# A Nanobody Against a DUF7674 Domain-Containing Protein: An Interface Walk-Through

The target is a DUF7674 domain-containing protein from Hyphomicrobiales, and the binder is a nanobody.

Target sequence: MVEPPITREDMFAPLLAADESFRPLWSAFLEEWADEAELPLYIALHALDEHIQEYLEAGRNEKLDAIFSVVERWHLHGDHYVRVAATVGLLEGLQNRLGAKPDKMAALERRLGPDCRRWWKRLNRFWQGDTDALSGLADRPSSP

Starting nanobody: EVQLVESGGGLVQAGGSLRLSCVASGITLGYFYQAWYRQPPGNERDWVATIIGDIISYADSVKGRFTVSRDNAKNTLYLQMNSLEPEDTATYYCWDADRLIWGQGTLVTVSS

The predicted pose of the binder on its target:
């Protein structure tokens, strides 16, 4: 009935399935950090942000839709780490990259899934000083 | 107890320099995701710079004037601010994204 949550060890497998062209970046990350007991996955998310920005600039909407389908799963079915990583590890970086590019910002927002878009908006309020805007991010979502 | 404590803010004339520090306790900064944000009076927090592992990124408005570094031996994140302008006046915050922790901020005032 209840599926196990997506974990930090599992989260990139569906991303690579959705977009194989990310695999060289993922492999380089693994090779560079092979000696660490706990992989610093936010570095890989930073590389994913650059990858997403390249697709956005190239107008590759089908690639963006595939990636954000996976990000939607991270928000809906991820554990504590994955849900935080999907928001502050990934979306924060995208907001920072696109802050001076309102047309690109709007184009990206159109590719976000519904739950991802909710956290995108709450993250914007968090920057405005609403310290409660990220409440519940780490909690496993209950059934509504 | 886990906290980030910023210091080094103050009043400086335009064209001047300041170095901010953010000392972490209860956590290790390591190779993880830290950032500097700033909040000008009456405005939202604006992104300044991010360090993740060895990768450093800057907002366009500070590129070439501000430099981020991290000293893991001292568990301290730094922001070197050069060629300060009145528009740089803000409370500067240290952010650790992995742990969702803000510092309390340090005020920088740049007078003309």
């Amino acid at each position: 009935m209840v599926e196990p949550p997506i974990t930090r060890e599992d989260m990139f497998a569906p991303l690579l399935a959705a977009d194989e062209s990310f695999r060289p970046l993922w492999s380089a990350f693994l090779e560079e950090w092979a000696d660490e007991a706990e992989l610093p996955l936010y570095i890989a998310l930073h590389a994913l942000d650059e990858h997403i920005q390249e697709y956005l600039e190239a107008g590759r909407n089908e690639k963006l839709d595939a990636i954000f389908s996976v990000v939607e799963r991270w928000h809906l079915h991820g554990d504590h780490y994955v849900r935080v990583a999907a928001t502050v590890g990934l979306l924060e970086g995208l907001q920072n990259r696109l802050g001076a590019k309102p047309d690109k910002m709007a184009a990206l927002e159109r590719r976000l899934g519904p739950d991802c878009r909710r956290w995108w908006k709450r993250l914007n309020r968090f920057w405005q000083g609403d310290t409660d805007a990220l409440s519940g991010l780490a909690d496993r979502p209950s059934s509504p | 107890e886990v906290q980030l404590v910023e210091s080094g803010g103050g009043l400086v004339q335009a064209g001047g320099s300041l170095r901010l520090s953010c000392v972490a306790s209860g956590i290790t900064l390591g190779y993880f995701y830290q950032a500097w944000y700033r909040q000008p009076p009456g405005n939202e927090r604006d992104w300044v710079a991010t360090i993740i592992g060895d990768i450093i990124s800057y907002a366009d408005s500070v590129k070439g004037r501000f430099t981020v570094s991290r000293d893991n031996a001292k568990n301290t994140l730094y922001l070197q601010m050069n060629s300060l302008e009145p528009e740089d006046t803000a409370t500067y915050y240290c952010w650790d994204a992995d742990r969702l922790i803000w510092g309390q901020g340090t005020l920088v005032t740049v007078s003309s």

Every structure and outcome described here is a prediction model's view of the interface, not a laboratory measurement. Residues are numbered sequentially along each chain.

## Arg99 and the first binding loop

The first step takes the starting nanobody as the parent and changes arginine 99 to asparagine. Arg99 sits in the third binding loop (CDR3), where it has no lasting contact with the target. A quick pass on arginine 99 to asparagine: it is predicted to hurt binding badly. With Asn99 in place, the model no longer settles on a clear placement against the target. The contacts do not explain this, because the arginine had none to lose.

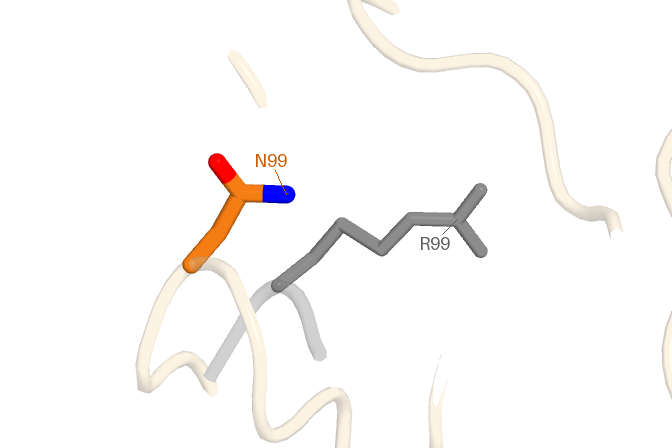
Close-up of arginine 99 to asparagine, with the old side chain in gray and the new one in orange; no target residue (these would be blue) is close enough to be drawn. The close-ups each come from a single predicted structure, whose polar contacts are dashed; the text follows the consensus of the predictions, so the two can differ.

The next step makes two mutations in the same parent: tyrosine 33 to threonine and glycine 53 to glutamate. Tyr33, in the first loop (CDR1), packs against the target's Tyr42 and Glu92 and also hydrogen-bonds to Glu92. Gly53, in the second loop (CDR2), only grazes the target's Ile43. On the matter of this pair, predicted binding suffers severely, and neither new residue has a reliable modelled contact. Threonine has no aromatic ring to replace tyrosine's, which may contribute, but the two mutations arrive together and their effects cannot be separated.

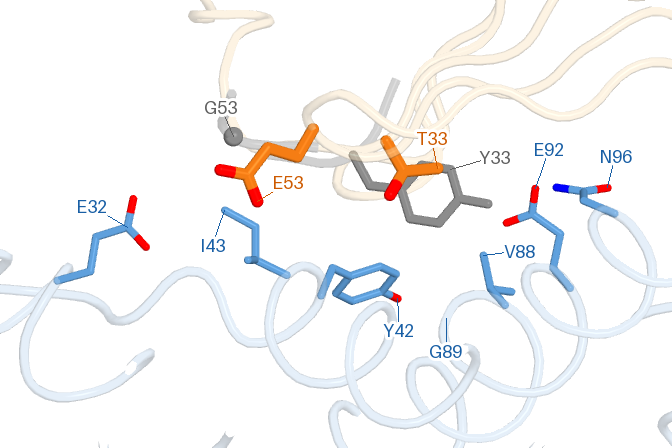
Close-up of tyrosine 33 to threonine and glycine 53 to glutamate, near the target's Tyr42, Ile43 and Glu92.

Position 33 changes again in the following step, this time to arginine, alongside tyrosine 31 to asparagine. In the parent, Tyr31 packs on the target's Trp33, while Tyr33 makes the contacts just described. When the two mutations are modelled, the complex with the target is strongly stabilized, so both are carried forward into a new parent. Asn31 still packs on Trp33. Arg33 keeps its packing on Tyr42, forms a salt bridge with Glu92, and hydrogen-bonds to the backbone of the target's Val88 and Gly89. A positive charge facing the acidic Glu92 is a plausible reason for the gain, though the pair was not split. Two contacts elsewhere disappear: Glu44's hydrogen bond to the target's Gln128 and Ile52's packing on its His46.

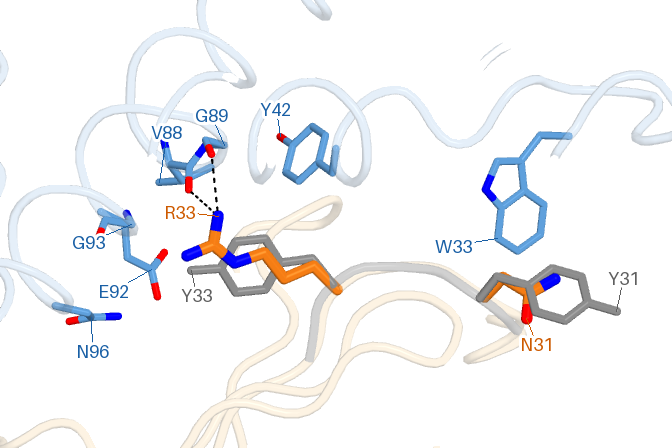
Close-up of tyrosine 31 to asparagine and tyrosine 33 to arginine, near the target's Trp33, Tyr42, Val88, Gly89 and Glu92.

From this parent, the next step changes arginine 33 to isoleucine and glycine 53 to lysine. Arg33 holds the salt bridge and backbone hydrogen bonds described above; Gly53 lies lightly against the target's Trp33 and Ile43. Now, when it comes to this double mutation, predicted binding to the target gets much worse, and the parent stays. The model finds no dependable pose for either new side chain. Isoleucine cannot form a salt bridge with Glu92, which may matter here, but Lys53 could share the blame.

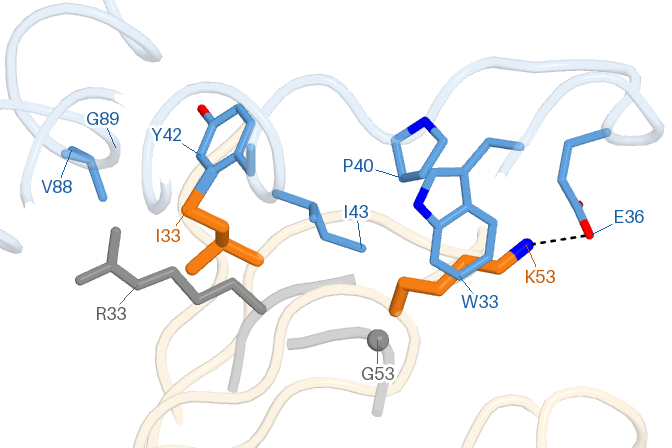
Close-up of arginine 33 to isoleucine and glycine 53 to lysine, near the target's Trp33, Tyr42, Ile43, Val88 and Gly89.

## Trp95 and Lys54

Attention moves to CDR3 with tryptophan 95 to tyrosine. Trp95 hydrogen-bonds to the target's Glu92 and packs on its Phe126. Introduced into the binder, this mutation gives a predicted affinity that is heavily compromised. Tyr95 has no trustworthy placement in the model. Tyrosine is aromatic and polar too, but smaller, so the likely loss is tryptophan's broader surface.

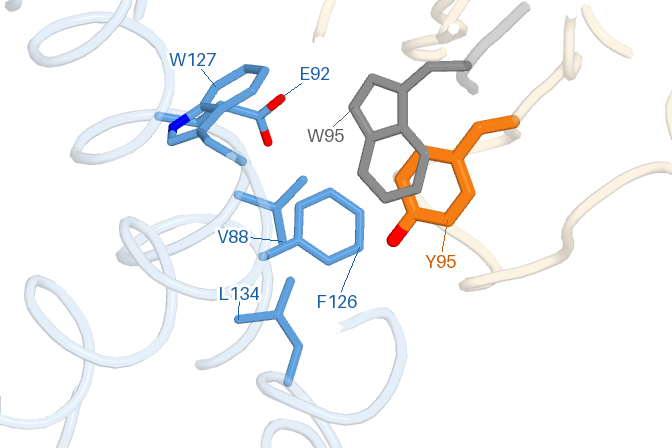
Close-up of tryptophan 95 to tyrosine, near the target's Glu92, Phe126 and Trp127.

The next step turns to CDR2 and changes aspartate 54 to lysine. Asp54 has no stable contact with the target. A quick pass on aspartate 54 to lysine: it is predicted to help binding, by a plain margin, and Lys54 joins the parent. The new side chain just reaches the target's Glu32. Replacing a negative charge with a positive one near an acidic residue fits the gain, though so light a touch makes this tentative. Elsewhere, Glu44 regains its hydrogen bond to the target's Gln128 and Trp95 adds packing on Trp127, while Ala97 loses its packing on Val88.

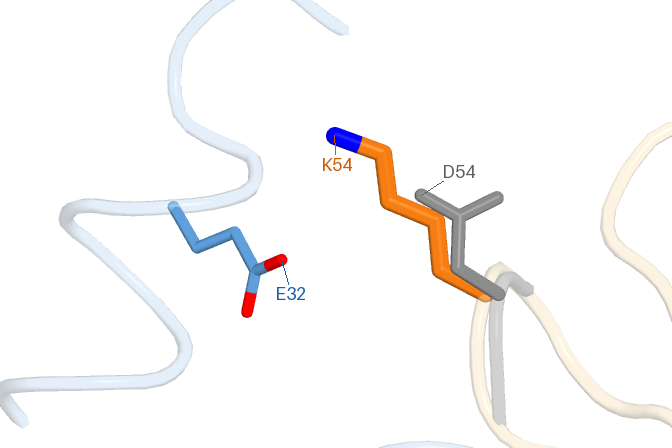
Close-up of aspartate 54 to lysine, near the target's Glu32.

Back at position 95, the next step changes tryptophan to leucine. In this parent, Trp95 hydrogen-bonds to the target's Glu92 and packs on both Phe126 and Trp127. On the matter of tryptophan 95 to leucine, predicted binding suffers greatly, and the modelled pose loses its certainty. Leucine is hydrophobic but has neither an aromatic ring nor a polar group to offer Glu92, a likely reason for the loss.

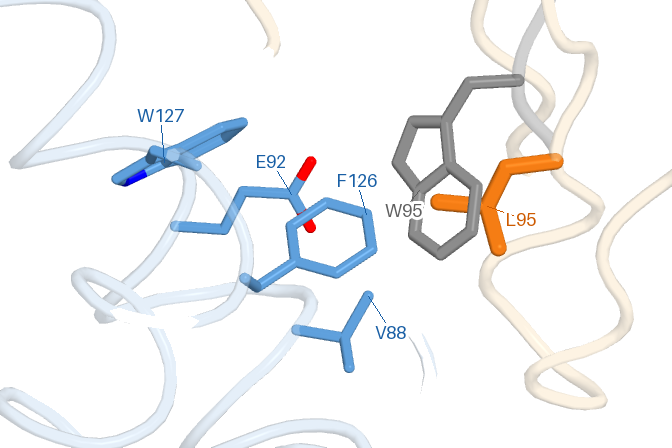
Close-up of tryptophan 95 to leucine, near the target's Val88, Glu92, Phe126 and Trp127.

Two CDR1 mutations follow together: asparagine 31 to lysine and alanine 35 to glutamine. Asn31 packs on the target's Trp33, and Ala35 makes slight contact with its Glu92. When this pair is modelled, the complex with the target is strongly destabilized. Yet the new contacts look attractive: Lys31 forms a salt bridge with the target's Glu36, Gln35 hydrogen-bonds to its Glu92 and Asn96, and Ala97 packs on Val88 again. The contacts therefore do not explain the result, nor do they show which mutation is responsible.

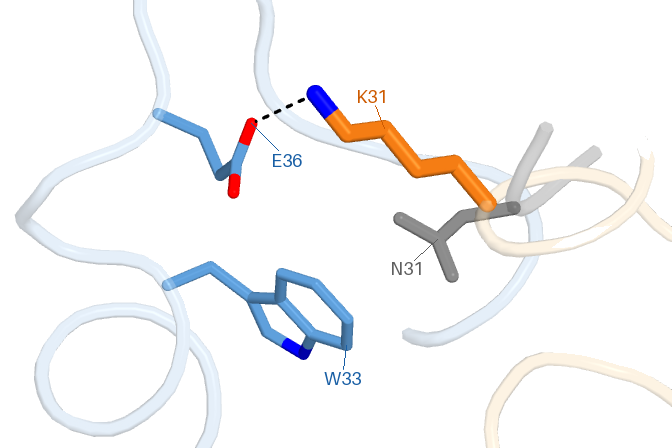
Close-up of asparagine 31 to lysine, near the target's Trp33 and Glu36.

The parent, unchanged, next receives tryptophan 95 to lysine, which replaces the same contacts with Glu92, Phe126 and Trp127. Now, when it comes to this mutation, predicted binding to the target gets far worse. Lys95 does form a salt bridge with Glu92, and the binder's Tyr37 and Arg45 pick up contacts with Phe126. However, Tyr37 loses its hydrogen bond to the target's Asn96, and Glu44 loses its bond to Gln128. The likely lesson is that charge pairing alone does not replace a large aromatic side chain here.

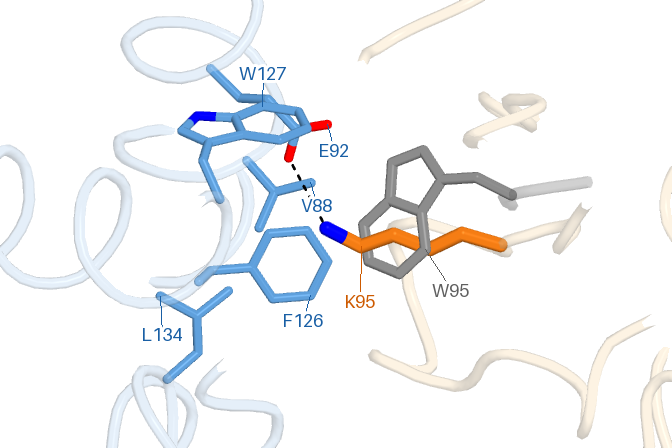
Close-up of tryptophan 95 to lysine, near the target's Glu92, Phe126 and Trp127.

Another step pairs tryptophan 95 to serine with serine 57 to glycine. Trp95 has the contacts already described, while Ser57, in CDR2, brushes the target's His46. Introduced into the binder, the pair gives a predicted affinity that is severely compromised. Neither new residue holds a steady contact, and the whole pose shifts: Phe32 moves onto the target's Glu38 and Pro40, while Arg33 loses its backbone hydrogen bonds. Serine is far too small to fill tryptophan's place, a probable factor, although Gly57 may contribute.

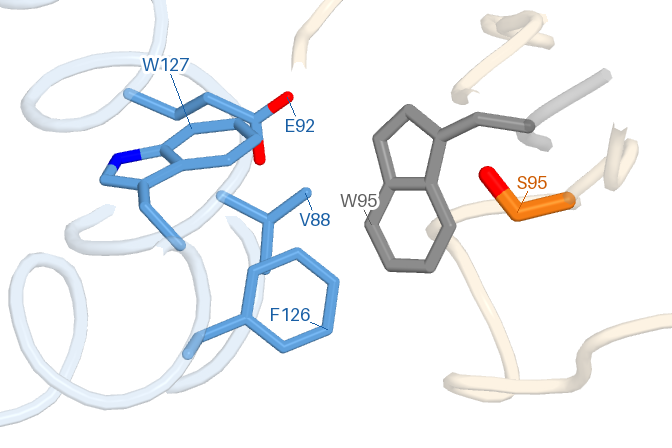
Close-up of tryptophan 95 to serine, near the target's Val88, Glu92, Phe126 and Trp127.

## Ile55 in the second loop

Ile55 packs on the target's His46, and this step changes isoleucine 55 to histidine. A quick pass on the mutation: it is predicted to hurt binding badly, with no clear pose for His55. Histidine is more polar than isoleucine, so a weaker hydrophobic contact is a reasonable guess.

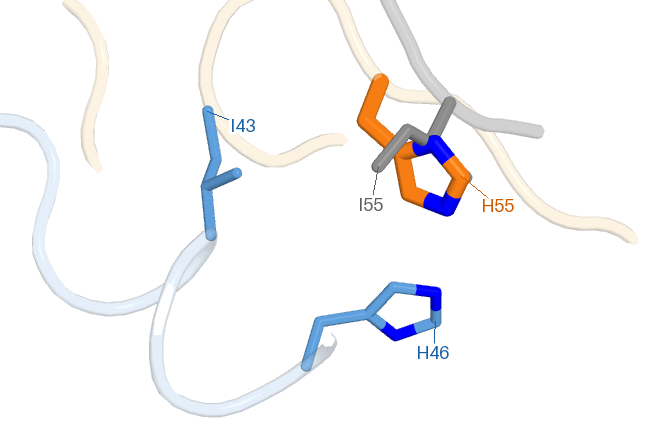
Close-up of isoleucine 55 to histidine, near the target's Ile43 and His46.

The same position then takes a gentler substitution, isoleucine 55 to leucine, with the same packing on His46 at stake. On the matter of this mutation, predicted binding suffers, plainly but less drastically than with histidine. Leu55 still packs on His46, so the listed contacts do not account for the loss. The two side chains are equally greasy but branch differently, which may be enough to matter.

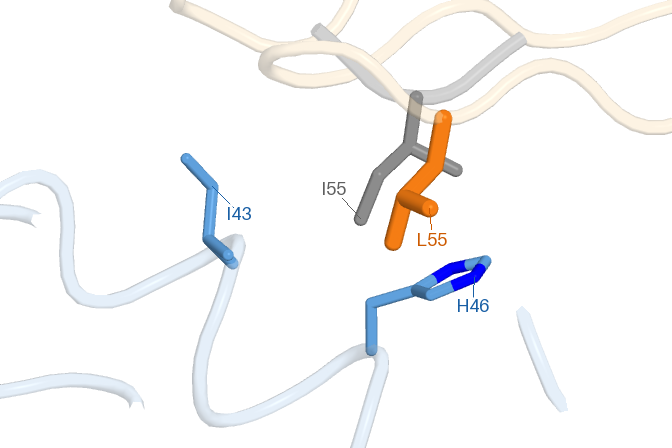
Close-up of isoleucine 55 to leucine, near the target's Ile43 and His46.

## Positions 98, 97 and 32

In CDR3, Asp98 packs on the target's Tyr42, and the next step changes aspartate 98 to glutamine. When this mutation is modelled, the complex with the target is plainly stabilized, and Gln98 enters the parent. It keeps the packing on Tyr42 while removing a negative charge, which may suit a site containing several target glutamates. Phe32 now packs on Glu38, Arg33 on Glu92 and Ala97 on Val88, although Arg33 gives up its contacts with Val88 and Gly89.

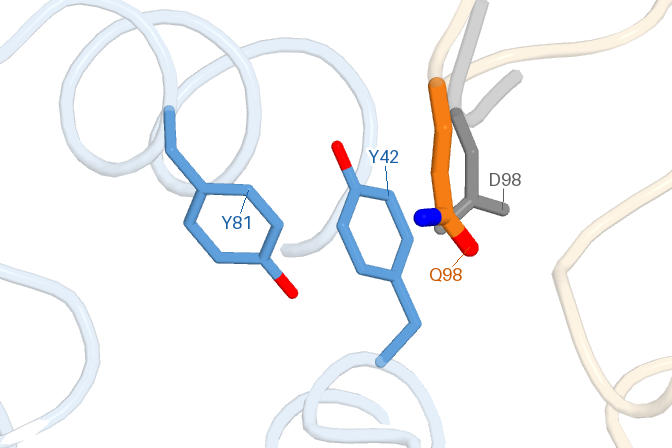
Close-up of aspartate 98 to glutamine, near the target's Tyr42 and Tyr81.

Beside it, Ala97 packs on the target's Val88, and the following step changes alanine 97 to isoleucine. Now, when it comes to this mutation, predicted binding to the target gets much worse. Ile97 still packs on Val88, Arg33 regains a hydrogen bond to that residue's backbone, and Trp95 packs on Trp127, but Leu100 loses its packing on the target's Val84. The bulkier side chain may crowd its neighbors.

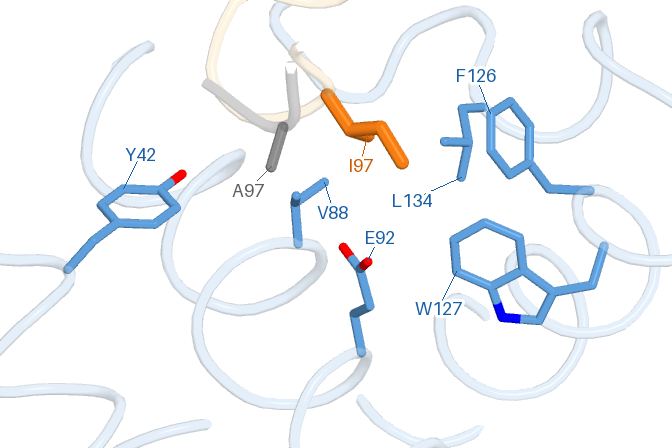
Close-up of alanine 97 to isoleucine, near the target's Val88, Glu92, Phe126 and Trp127.

Returning to CDR1, this step changes phenylalanine 32 to histidine, where Phe32 packs on the target's Glu38. Introduced into the binder, the mutation gives a predicted affinity that is essentially conserved, so the parent stays as it is. His32 has no steady contact, while Arg33 regains its hydrogen bond to the backbone of Val88. The Phe32 contact probably contributes little.

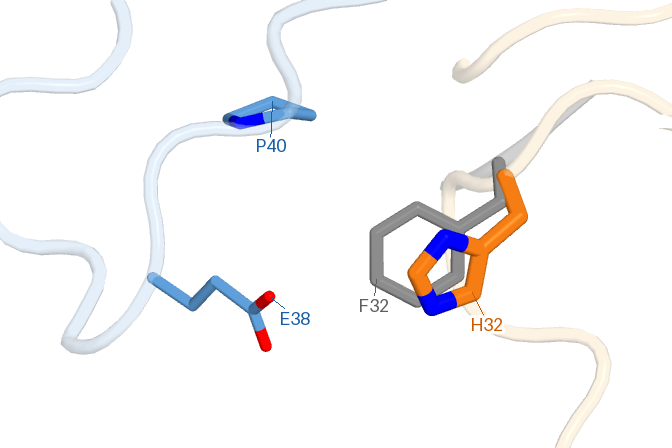
Close-up of phenylalanine 32 to histidine, near the target's Glu38 and Pro40.

The overall best design is therefore the parent carrying Asn31, Arg33, Lys54 and Gln98, predicted to bind far better than the starting nanobody.

Final nanobody: EVQLVESGGGLVQAGGSLRLSCVASGITLGNFRQAWYRQPPGNERDWVATIIGKIISYADSVKGRFTVSRDNAKNTLYLQMNSLEPEDTATYYCWDAQRLIWGQGTLVTVSS

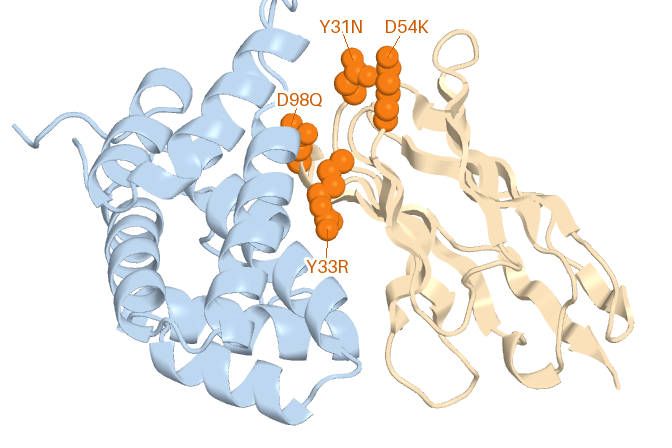
The whole final complex, with the target in pale blue, the binder in pale orange, and the side chains that differ from the start shown as orange spheres.

## What this target wants from a binder

The predictions favor a large aromatic anchor at position 95, where tryptophan meets the target's Glu92 and Phe126. Tyrosine, leucine and lysine each fare far worse there, as does serine in a paired change. At position 33 they favor arginine, whose positive charge can pair with Glu92, though every test there came with a second mutation. Position 55 calls for isoleucine against His46; even leucine is predicted to cost something.

Around these anchors, the predictions favor shedding negative charge, with lysine at 54 and glutamine at 98. Added positive charge is no guarantee, as the unsuccessful pair containing Lys31 shows. Position 97 favors small alanine over bulky isoleucine, and Arg99 is best left alone even though its role is unclear. Position 32 appears tolerant of histidine. Tyr37, Trp47, Ile52, Leu100 and Trp102 also line the modelled interface, but they were never varied, so their importance remains an open question.